# Design review: a minibinder against a bacterial STAS/SEC14 domain-containing protein

A serine stood out at this site, a small polar residue on a target helix, surrounded by two tyrosines, a histidine and a lysine from the binder. The target was a bacterial STAS/SEC14 domain-containing protein, and the binder was a 93-residue minibinder. Every structure and binding verdict here came from computation rather than experiment.

Target sequence: MPYRIEYIENEGGLIVSWTGKIAADEVIQSYRDRFAPLERLKKLRYIITDYTEMEVFELKPEDIKIIAAISNHAAKNNRDLFAVAIMPKDFAFGLARMFQSYADDDTTGWHTLVTRTRKEAEEWLYGALSPDLKFRNP

Starting binder: MSLAEKVFKTEDDLFDLYRDVAKGLNAPEKRELKDLYHKYFILAYDLGEKVPKVKGKEEEEKIIKELEKIAEEYPKEVEELVKEFEERRKAAQ

Modelled complex:
Amino acid sequence: MPYRIEYIENEGGLIVSWTGKIAADEVIQSYRDRFAPLERLKKLRYIITDYTEMEVFELKPEDIKIIAAISNHAAKNNRDLFAVAIMPKDFAFGLARMFQSYADDDTTGWHTLVTRTRKEAEEWLYGALSPDLKFRNP
Amino acid sequence: MSLAEKVFKTEDDLFDLYRDVAKGLNAPEKRELKDLYHKYFILAYDLGEKVPKVKGKEEEEKIIKELEKIAEEYPKEVEELVKEFEERRKAAQ
């Protein structure tokens, strides 16, 4: 499986990490998986989607619309979410910003960012939520 | 600047203008602006998909010209759309 979802319960954090070649149906499924347990969704404070180890990104603009729709539906149960994508590669960065245009508006209430590095993502969350975040379970 | 980098810069400039203009708009107006941004983003994205297949300077120059066309047309259409929004607001007073 090209992605891993880690729940950091004490921080209300979710980290989705990707490796290798990424197909559109896998990304779509990861969005269903990350929001599926309703009680977890309600408790989330942040999501990090980490594409650092991604090599091939097969998503197209129409796929972005699908994951945005999933996210907009999920937002009905959590309007205070901080979502950051780590996208080192230019060829996929534009698609991440397209997603941001759908998800970071009056529809979701979410705060979103697209960054190049894990350090940048963590620093943004330190400032937005708490400098005490560890981004791991005890 | 490589051809891939030129495509990325075009995509980046499209988003930046969308983001900056959207700050002053209400929800219906933002939706219209998003549609315009998405139209031009898809044009740039489709050019980007051609980049790995480019053979020679003629094909490269053709893509550069299309990117330049996007860069010229999109801001003008954004400006026209914003003017339409302003006229609608005056008519509603």

The binder met the target with two helices. On helix 1, F8 lay against target D90 and F93, while D12, F15 and D16 gathered around target R97. Y18 joined K34, Y37 and H38 of helix 2 around the serine, target S101. Further along helix 2, F41, I42 and Y45 covered a nonpolar patch formed by target P61, G94, L95 and M98. At the edges, K30 formed a salt bridge with target D106, and E49 formed one with target K60.

Each trial made two mutations in the baseline, meaning the best design so far. Residues belong to the binder unless marked as the target's.

## The flanks and the nonpolar patch

Trial 1 combined E11→F and Y45→W, which was predicted to leave the binder holding the target less tightly. E11 had only grazed target G94, whereas F11 rested against target F91 and G94. W45 also reached target F91, but gave up the tyrosine's contact with target K60 and its hydrogen bond to the target L59 backbone. The added aromatic surface may not have repaid those losses, though neither mutation was tested alone.

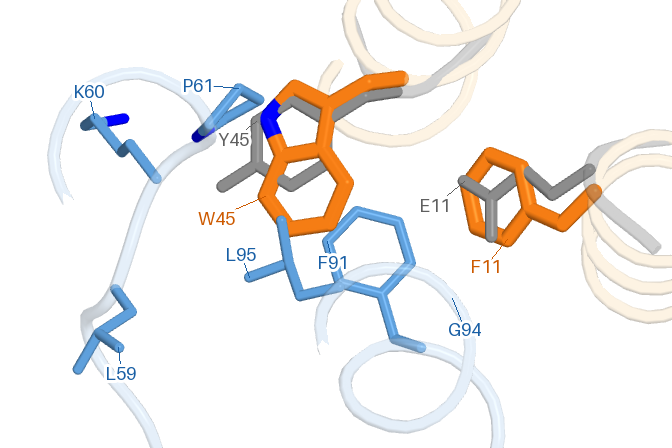
Y45→W and E11→F near target L59, P61, F91 and G94, with old side chains in gray, new ones in orange and target residues in blue. Only one of the repeated predictions is pictured each time, with dashes for its possible hydrogen bonds; the discussion ignores those that don't recur across predictions.

Trial 2 modified the binder through F8→L and K30→N, and its predicted affinity fell. The smaller leucine kept target D90 but no longer reached target F93. Neutral N30 lost the salt bridge to target D106 and only brushed target D105. Both flanks gave something up, and either could have accounted for the decline.

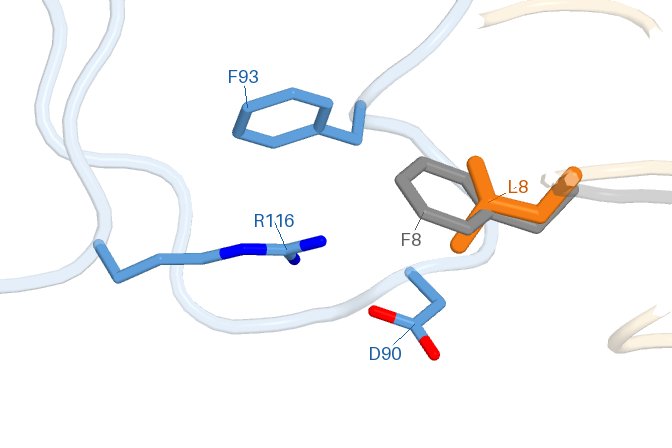
F8→L beside target D90, F93 and R116.

Trial 3 looked at F41→V with Y45→W, and the predicted call was sharply reduced binding. The variant had no reliable bound arrangement, so its contacts could not be read. F41 had spread over target G94, L95 and M98. Glycine leaves room for a flat ring to lie close to a helix, and a short, branched valine plausibly left that space unfilled.

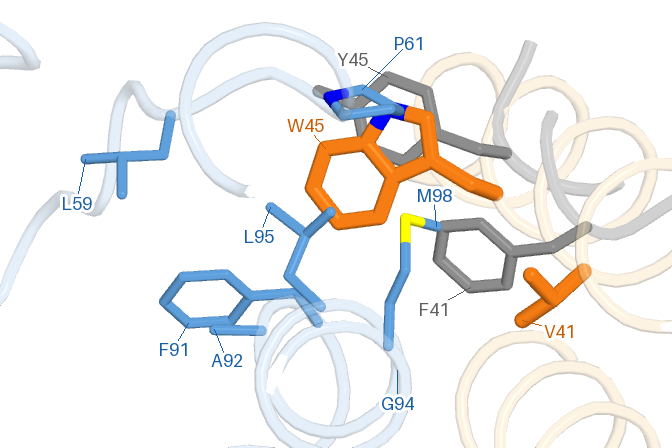
F41→V and Y45→W with target P61, F91, G94, L95 and M98.

## Around target D90 and S101

With F8→Q and Y37→S in place, the binder of trial 4 appeared in the model to fall far short of the baseline. It could not be placed on the target with confidence. The rings that had covered target F93 and S101 both became smaller polar groups, so lost packing was a reasonable explanation.

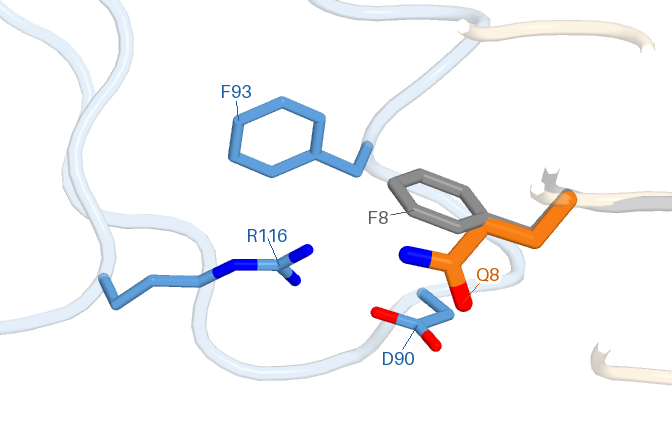
F8→Q, overlaid on the earlier design's pose, near target D90, F93 and R116.

In trial 5, F8→H and Y37→F were computed to leave the binder attached much less tightly. H8 hydrogen-bonded to the target D90 backbone and lay against target F91 in place of F93. F37 still touched target S101 despite lacking the tyrosine hydroxyl. These modest changes did not explain so large a drop.

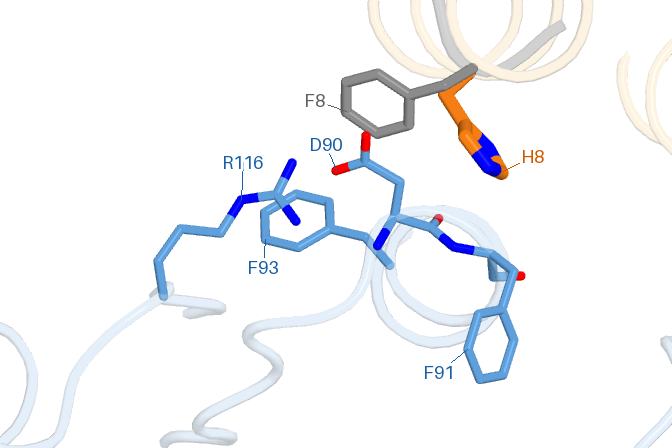
F8→H among target D90, F91, F93 and R116.

Trial 6 introduced E11→Y and H38→Q, and computed affinity fell steeply. Y11 made fuller contact with target G94 than the glutamate had. Q38 reproduced the histidine's packing against target M98 and Y102 and its hydrogen bonds to target S101 and Y102. The contacts offered no clear cause, although a flexible glutamine may pay more than a ring does to hold the same geometry.

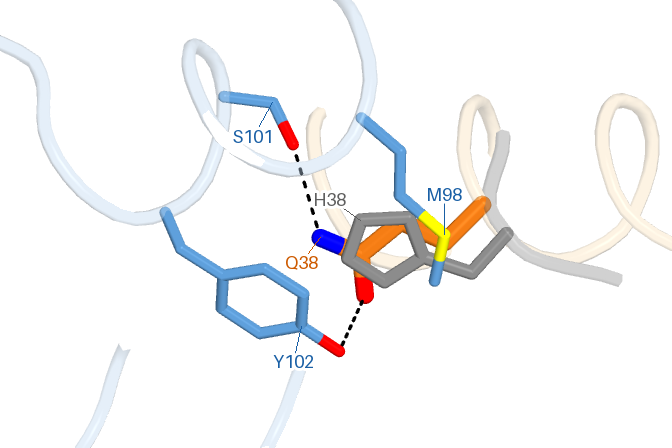
H38→Q facing target M98, S101 and Y102.

For A27→K with Y37→A in trial 7, the prediction was greatly reduced binding. No dependable complex emerged. A27 had been at the fringe of target D106, where a lysine might have found an opposite charge, while alanine at position 37 removed the ring beside target S101. The missing ring seemed the likelier cause, since trial 4 had also removed it.

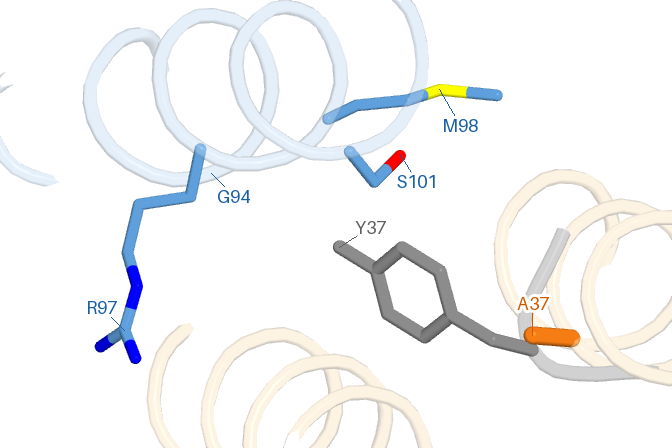
Y37→A opposite target G94, R97, M98 and S101.

Carrying F8→Y and Y37→F, the binder of trial 8 was predicted to underperform the baseline. Y8 kept target D90 and exchanged target F93 for F91, and F37 stayed on target S101. Elsewhere, Y45 lost its hydrogen bond to the target L59 backbone. Because trial 5 shared Y37→F and fell further, tyrosine seemed better tolerated than histidine at position 8.

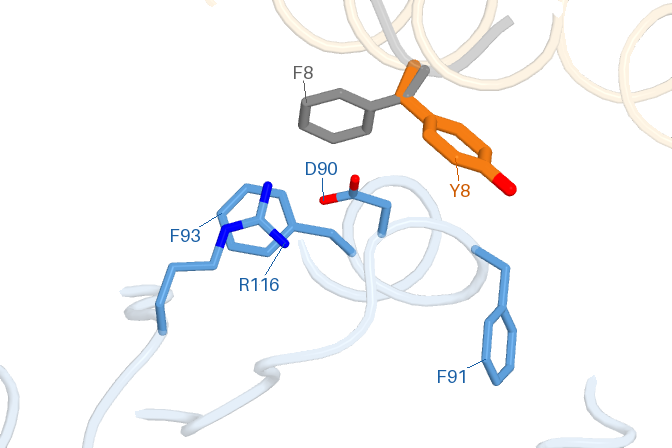
F8→Y next to target D90, F91 and F93.

## The nonpolar patch and the acidic loop

K30→F and F41→L, in trial 9, were predicted to loosen binding severely. The model found no convincing placement for the binder. Phenylalanine could not replace the lysine's charge pairing with target D106. Leucine kept position 41 hydrophobic but lacked the flat face that had covered target G94, which suggested that shape mattered there.

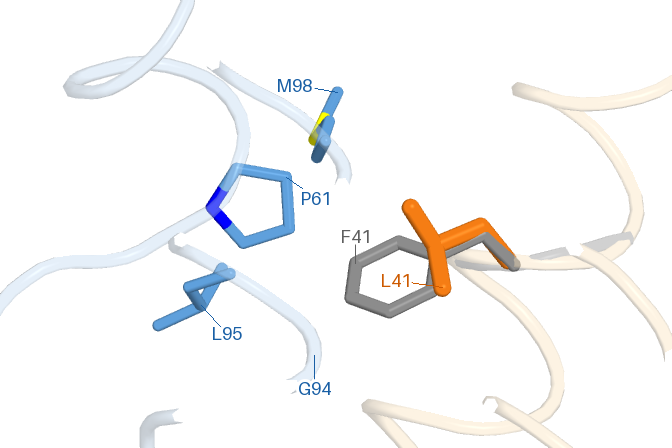
F41→L, superimposed on the earlier design's pose, with target P61, G94, L95 and M98.

Trial 10 altered the binder through R19→Y and Y45→W, and its predicted affinity rose. R19 had made no lasting contact, while Y19 just reached target Q100. W45 lay on target P61 and L95 without the old backbone hydrogen bond, Y37 gained target M98, and F8 shifted from target F93 to F91. Y45→W had also appeared in trials 1 and 3, so its partner mutation evidently mattered, although the light touch of Y19 hardly explained the gain. Both mutations entered the baseline.

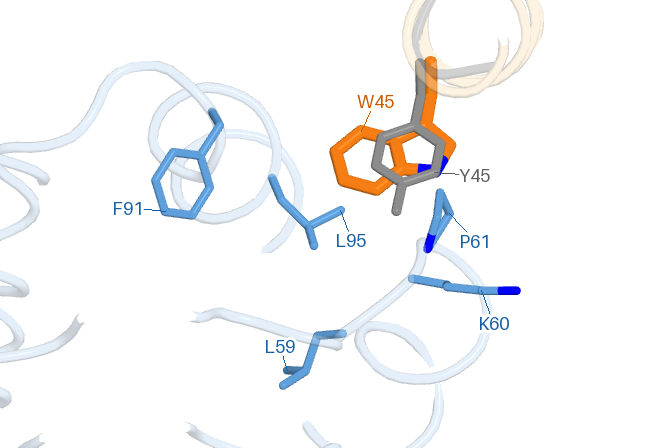
Y45→W near target L59, K60, P61, F91 and L95.

Trial 11 examined F8→N with K34→R, and the predicted call was enhanced binding. In the baseline, K34 now touched target S101 and formed a salt bridge with target D105. Arginine kept both and added packing against target Y102, a plausible benefit of its broad, flat guanidinium group. N8 retained only target D90, so a ring there appeared dispensable. Both mutations were carried forward, with their separate shares unknown.

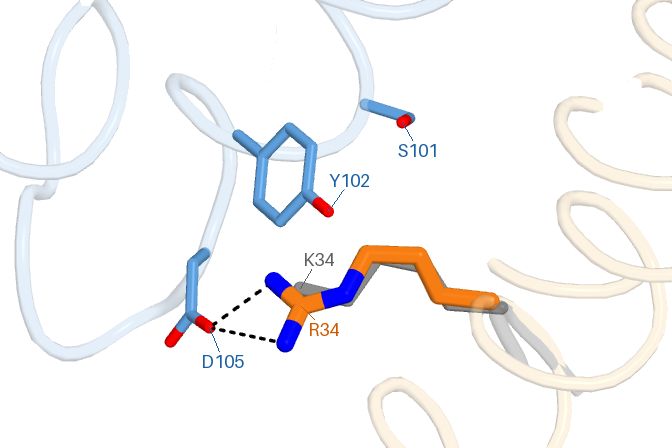
K34→R beside target S101, Y102 and D105.

## The aromatic rings along the target helix

With F15→M and Y18→D in place, the binder of trial 12 appeared in the prediction to trail the baseline badly. Its position on the target was too uncertain to interpret. F15 had lain against target R97 and Q100, and Y18 against target S101. Removing both rings probably cost packing, and the aspartate also put a negative charge near the target's acidic stretch, D104 to D106.

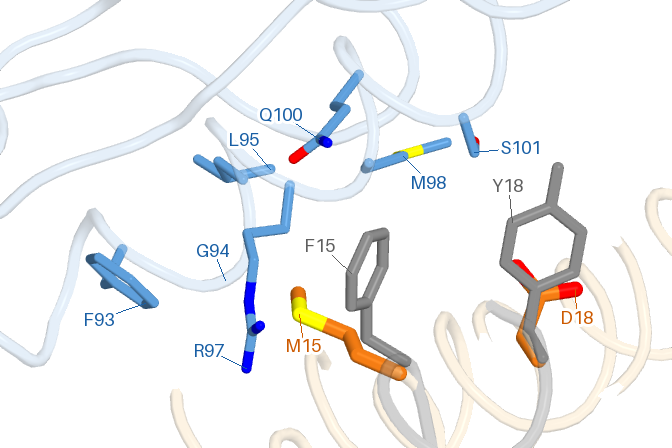
F15→M and Y18→D, laid onto the earlier design's pose, along target R97, M98, Q100 and S101.

In trial 13, R34→W and Y37→P were computed to leave a much weaker binder. W34 stayed against target S101 and Y102 and hydrogen-bonded to the serine, but lost the salt bridge to target D105. P37 made no consistent contact, and proline may have distorted helix 2. In keeping with a wider disturbance, Y18 lost its packing against target S101, as did H38 against target Y102.

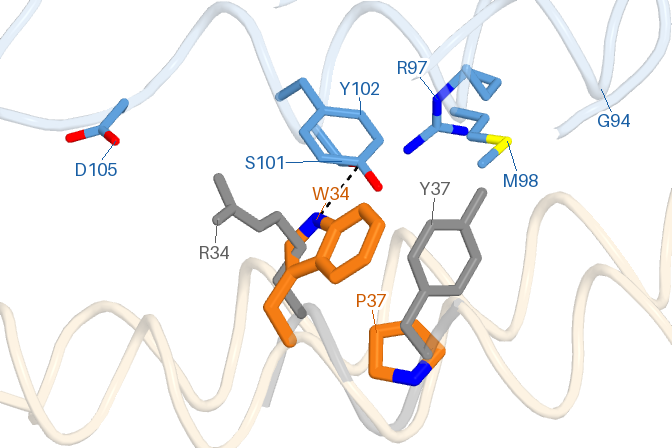
R34→W and Y37→P with target M98, S101, Y102 and D105.

Trial 14 brought in E11→Y and Y37→G, and modelled affinity dropped sharply. Y11 again settled on target G94, but G37 had no side chain to reach target S101. H38 lost its hydrogen bond to that serine and its packing against target Y102, and new contacts from F15 and Y19 did not compensate. Glycine may have both opened a gap and made the helix less stable.

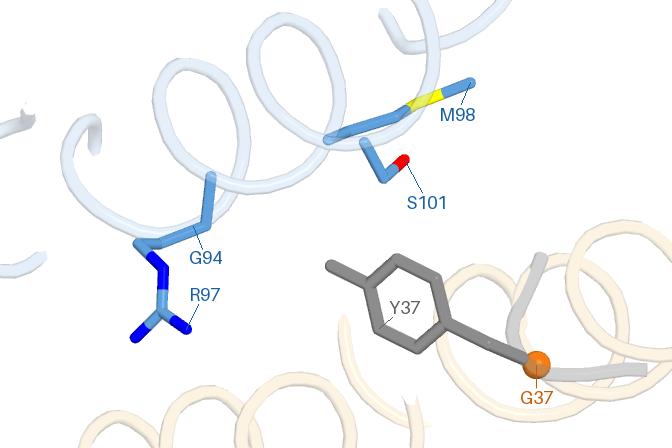
Y37→G across from target G94, R97, M98 and S101.

Trial 15 paired Y18→S with F41→V, and the prediction was far weaker binding. No trustworthy bound structure was obtained. The mutations removed one ring from target S101 and another from target G94, L95 and M98. Valine at position 41 had now fared badly with two different partners, strengthening the inference that the phenylalanine mattered.

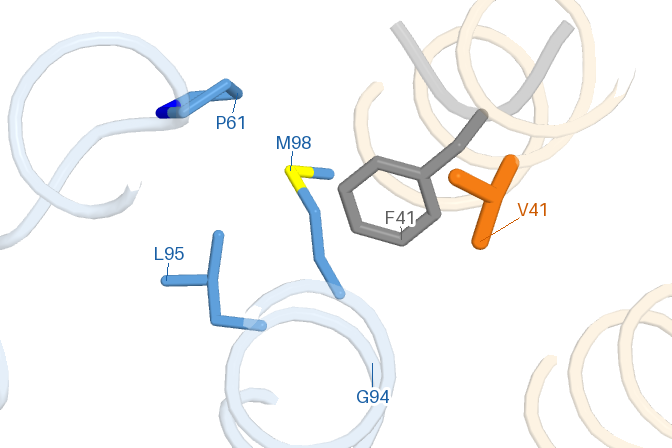
F41→V over target P61, G94, L95 and M98.

## The acidic loop and target Q100

With K30→E and R31→E, the binder of trial 16 was predicted to bind less well than the baseline. The salt bridge from K30 to target D106 gave way to a glutamate close to both target D105 and D106. E31 lost the arginine's faint contact with target D105. Repulsion between like charges was the natural reading, and a new hydrogen bond from Y19 to target D104 did not make up the loss.

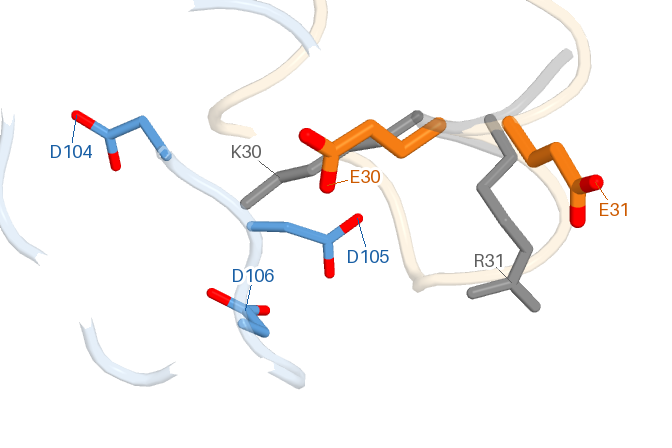
K30→E and R31→E near target D104, D105 and D106.

In trial 17, F15→Y and K30→S were predicted to leave the binder holding the target more tightly. Y15 preserved the ring's packing against target R97 and Q100 and added a hydrogen bond to that glutamine. Y19 gained packing against target S101 and a hydrogen bond to target D104, and N8 gained a hydrogen bond to target D90. Together these seemed to outweigh the lost salt bridges from K30 to target D106 and from D16 to target R97. Both mutations joined the baseline.

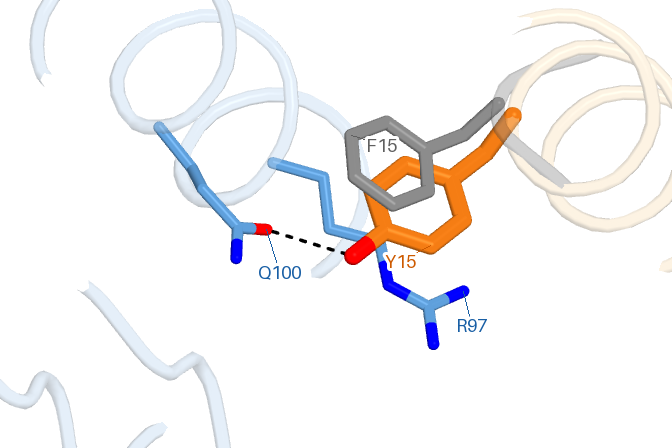
F15→Y alongside target R97 and Q100.

Trial 18 tested R34→K with E49→Y, and the predicted call was a large loss of binding. Lysine kept the salt bridge to target D105 but lost the arginine's contact with target Y102 and its hydrogen bond to the target S101 backbone. E49 no longer had a steady partner in the baseline, and Y49 only skimmed target F91. Taken with trial 11, this suggested that arginine offered more than charge, although neither trial isolated it.

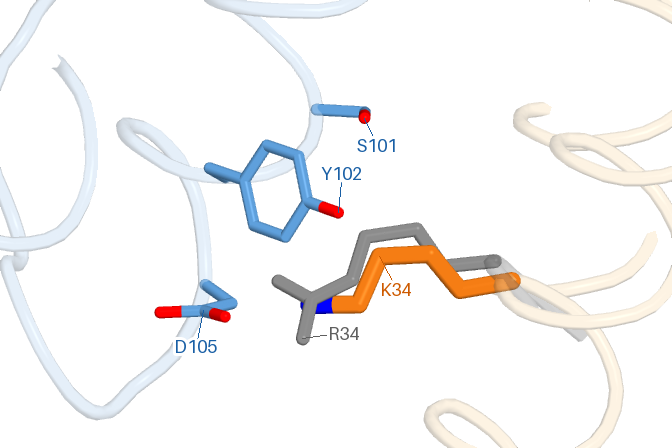
R34→K with target S101, Y102 and D105.

## Between target P61 and M98

With F41→I and I42→M in place, the binder of trial 19 was predicted to underperform the baseline by a wide margin. The computation settled on no credible binding mode. F41 had covered target G94, L95 and M98, with I42 beside it on target P61. Both replacements were hydrophobic, so isoleucine, like valine and leucine, probably failed to reproduce the ring's shape. A cost from M42 could not be excluded.

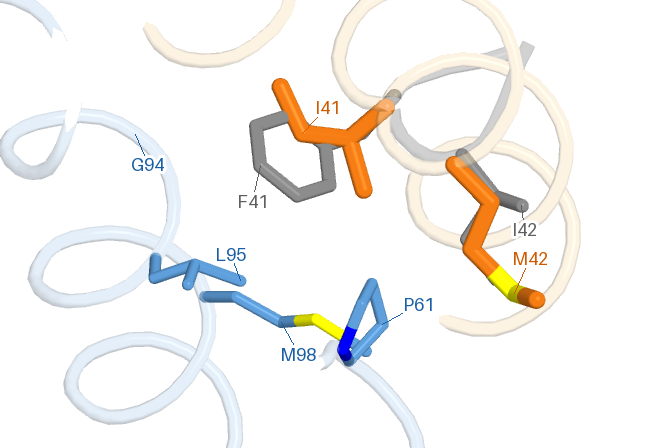
F41→I and I42→M facing target P61, G94, L95 and M98.

## The whole interface

The best design came from trial 17 and carried F8→N, F15→Y, R19→Y, K30→S, K34→R and Y45→W. It was predicted to bind far better than the starting design, with a confidently modelled interface.

Final binder: MSLAEKVNKTEDDLYDLYYDVAKGLNAPESRELRDLYHKYFILAWDLGEKVPKVKGKEEEEKIIKELEKIAEEYPKEVEELVKEFEERRKAAQ

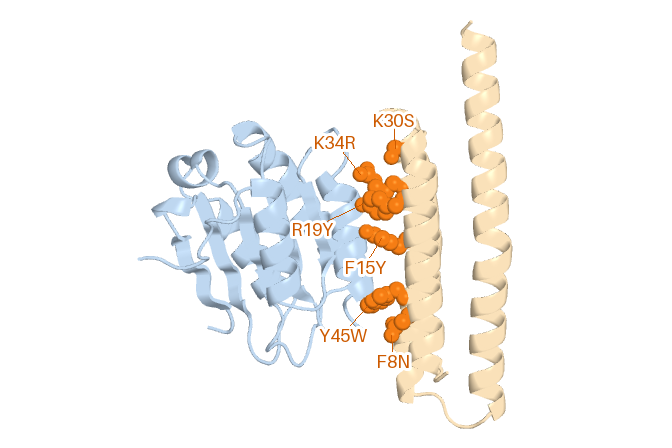
The whole final complex, with the target in pale blue, the binder in pale orange and the side chains that differ from the start as orange spheres.

The predictions favored an aromatic core along the target helix, though paired mutations made each single-position preference an inference. That core placed F41 over target G94, L95 and M98, Y18 and Y37 against target S101, and H38 in hydrogen bonds with target S101 and Y102. Beside it, hydrophobic I42 and W45 covered target P61.

Around the core, they favored side chains that both packed and made polar bonds: Y15 with target Q100, Y19 with target D104, N8 with target D90, and R34 with target S101, Y102 and D105. Opposite charges remained between D12 and target R97. Position 30 could be small and neutral, and R31 paired with target D106 in the final model.

The predictions argued against aliphatic substitutes for F41, small polar residues at position 18, and acidic side chains facing target D105 and D106. Every variant that replaced Y37 or H38, or put a ring at position 11, was also predicted to bind less well. The favored designs kept the central rings and improved the fit around them.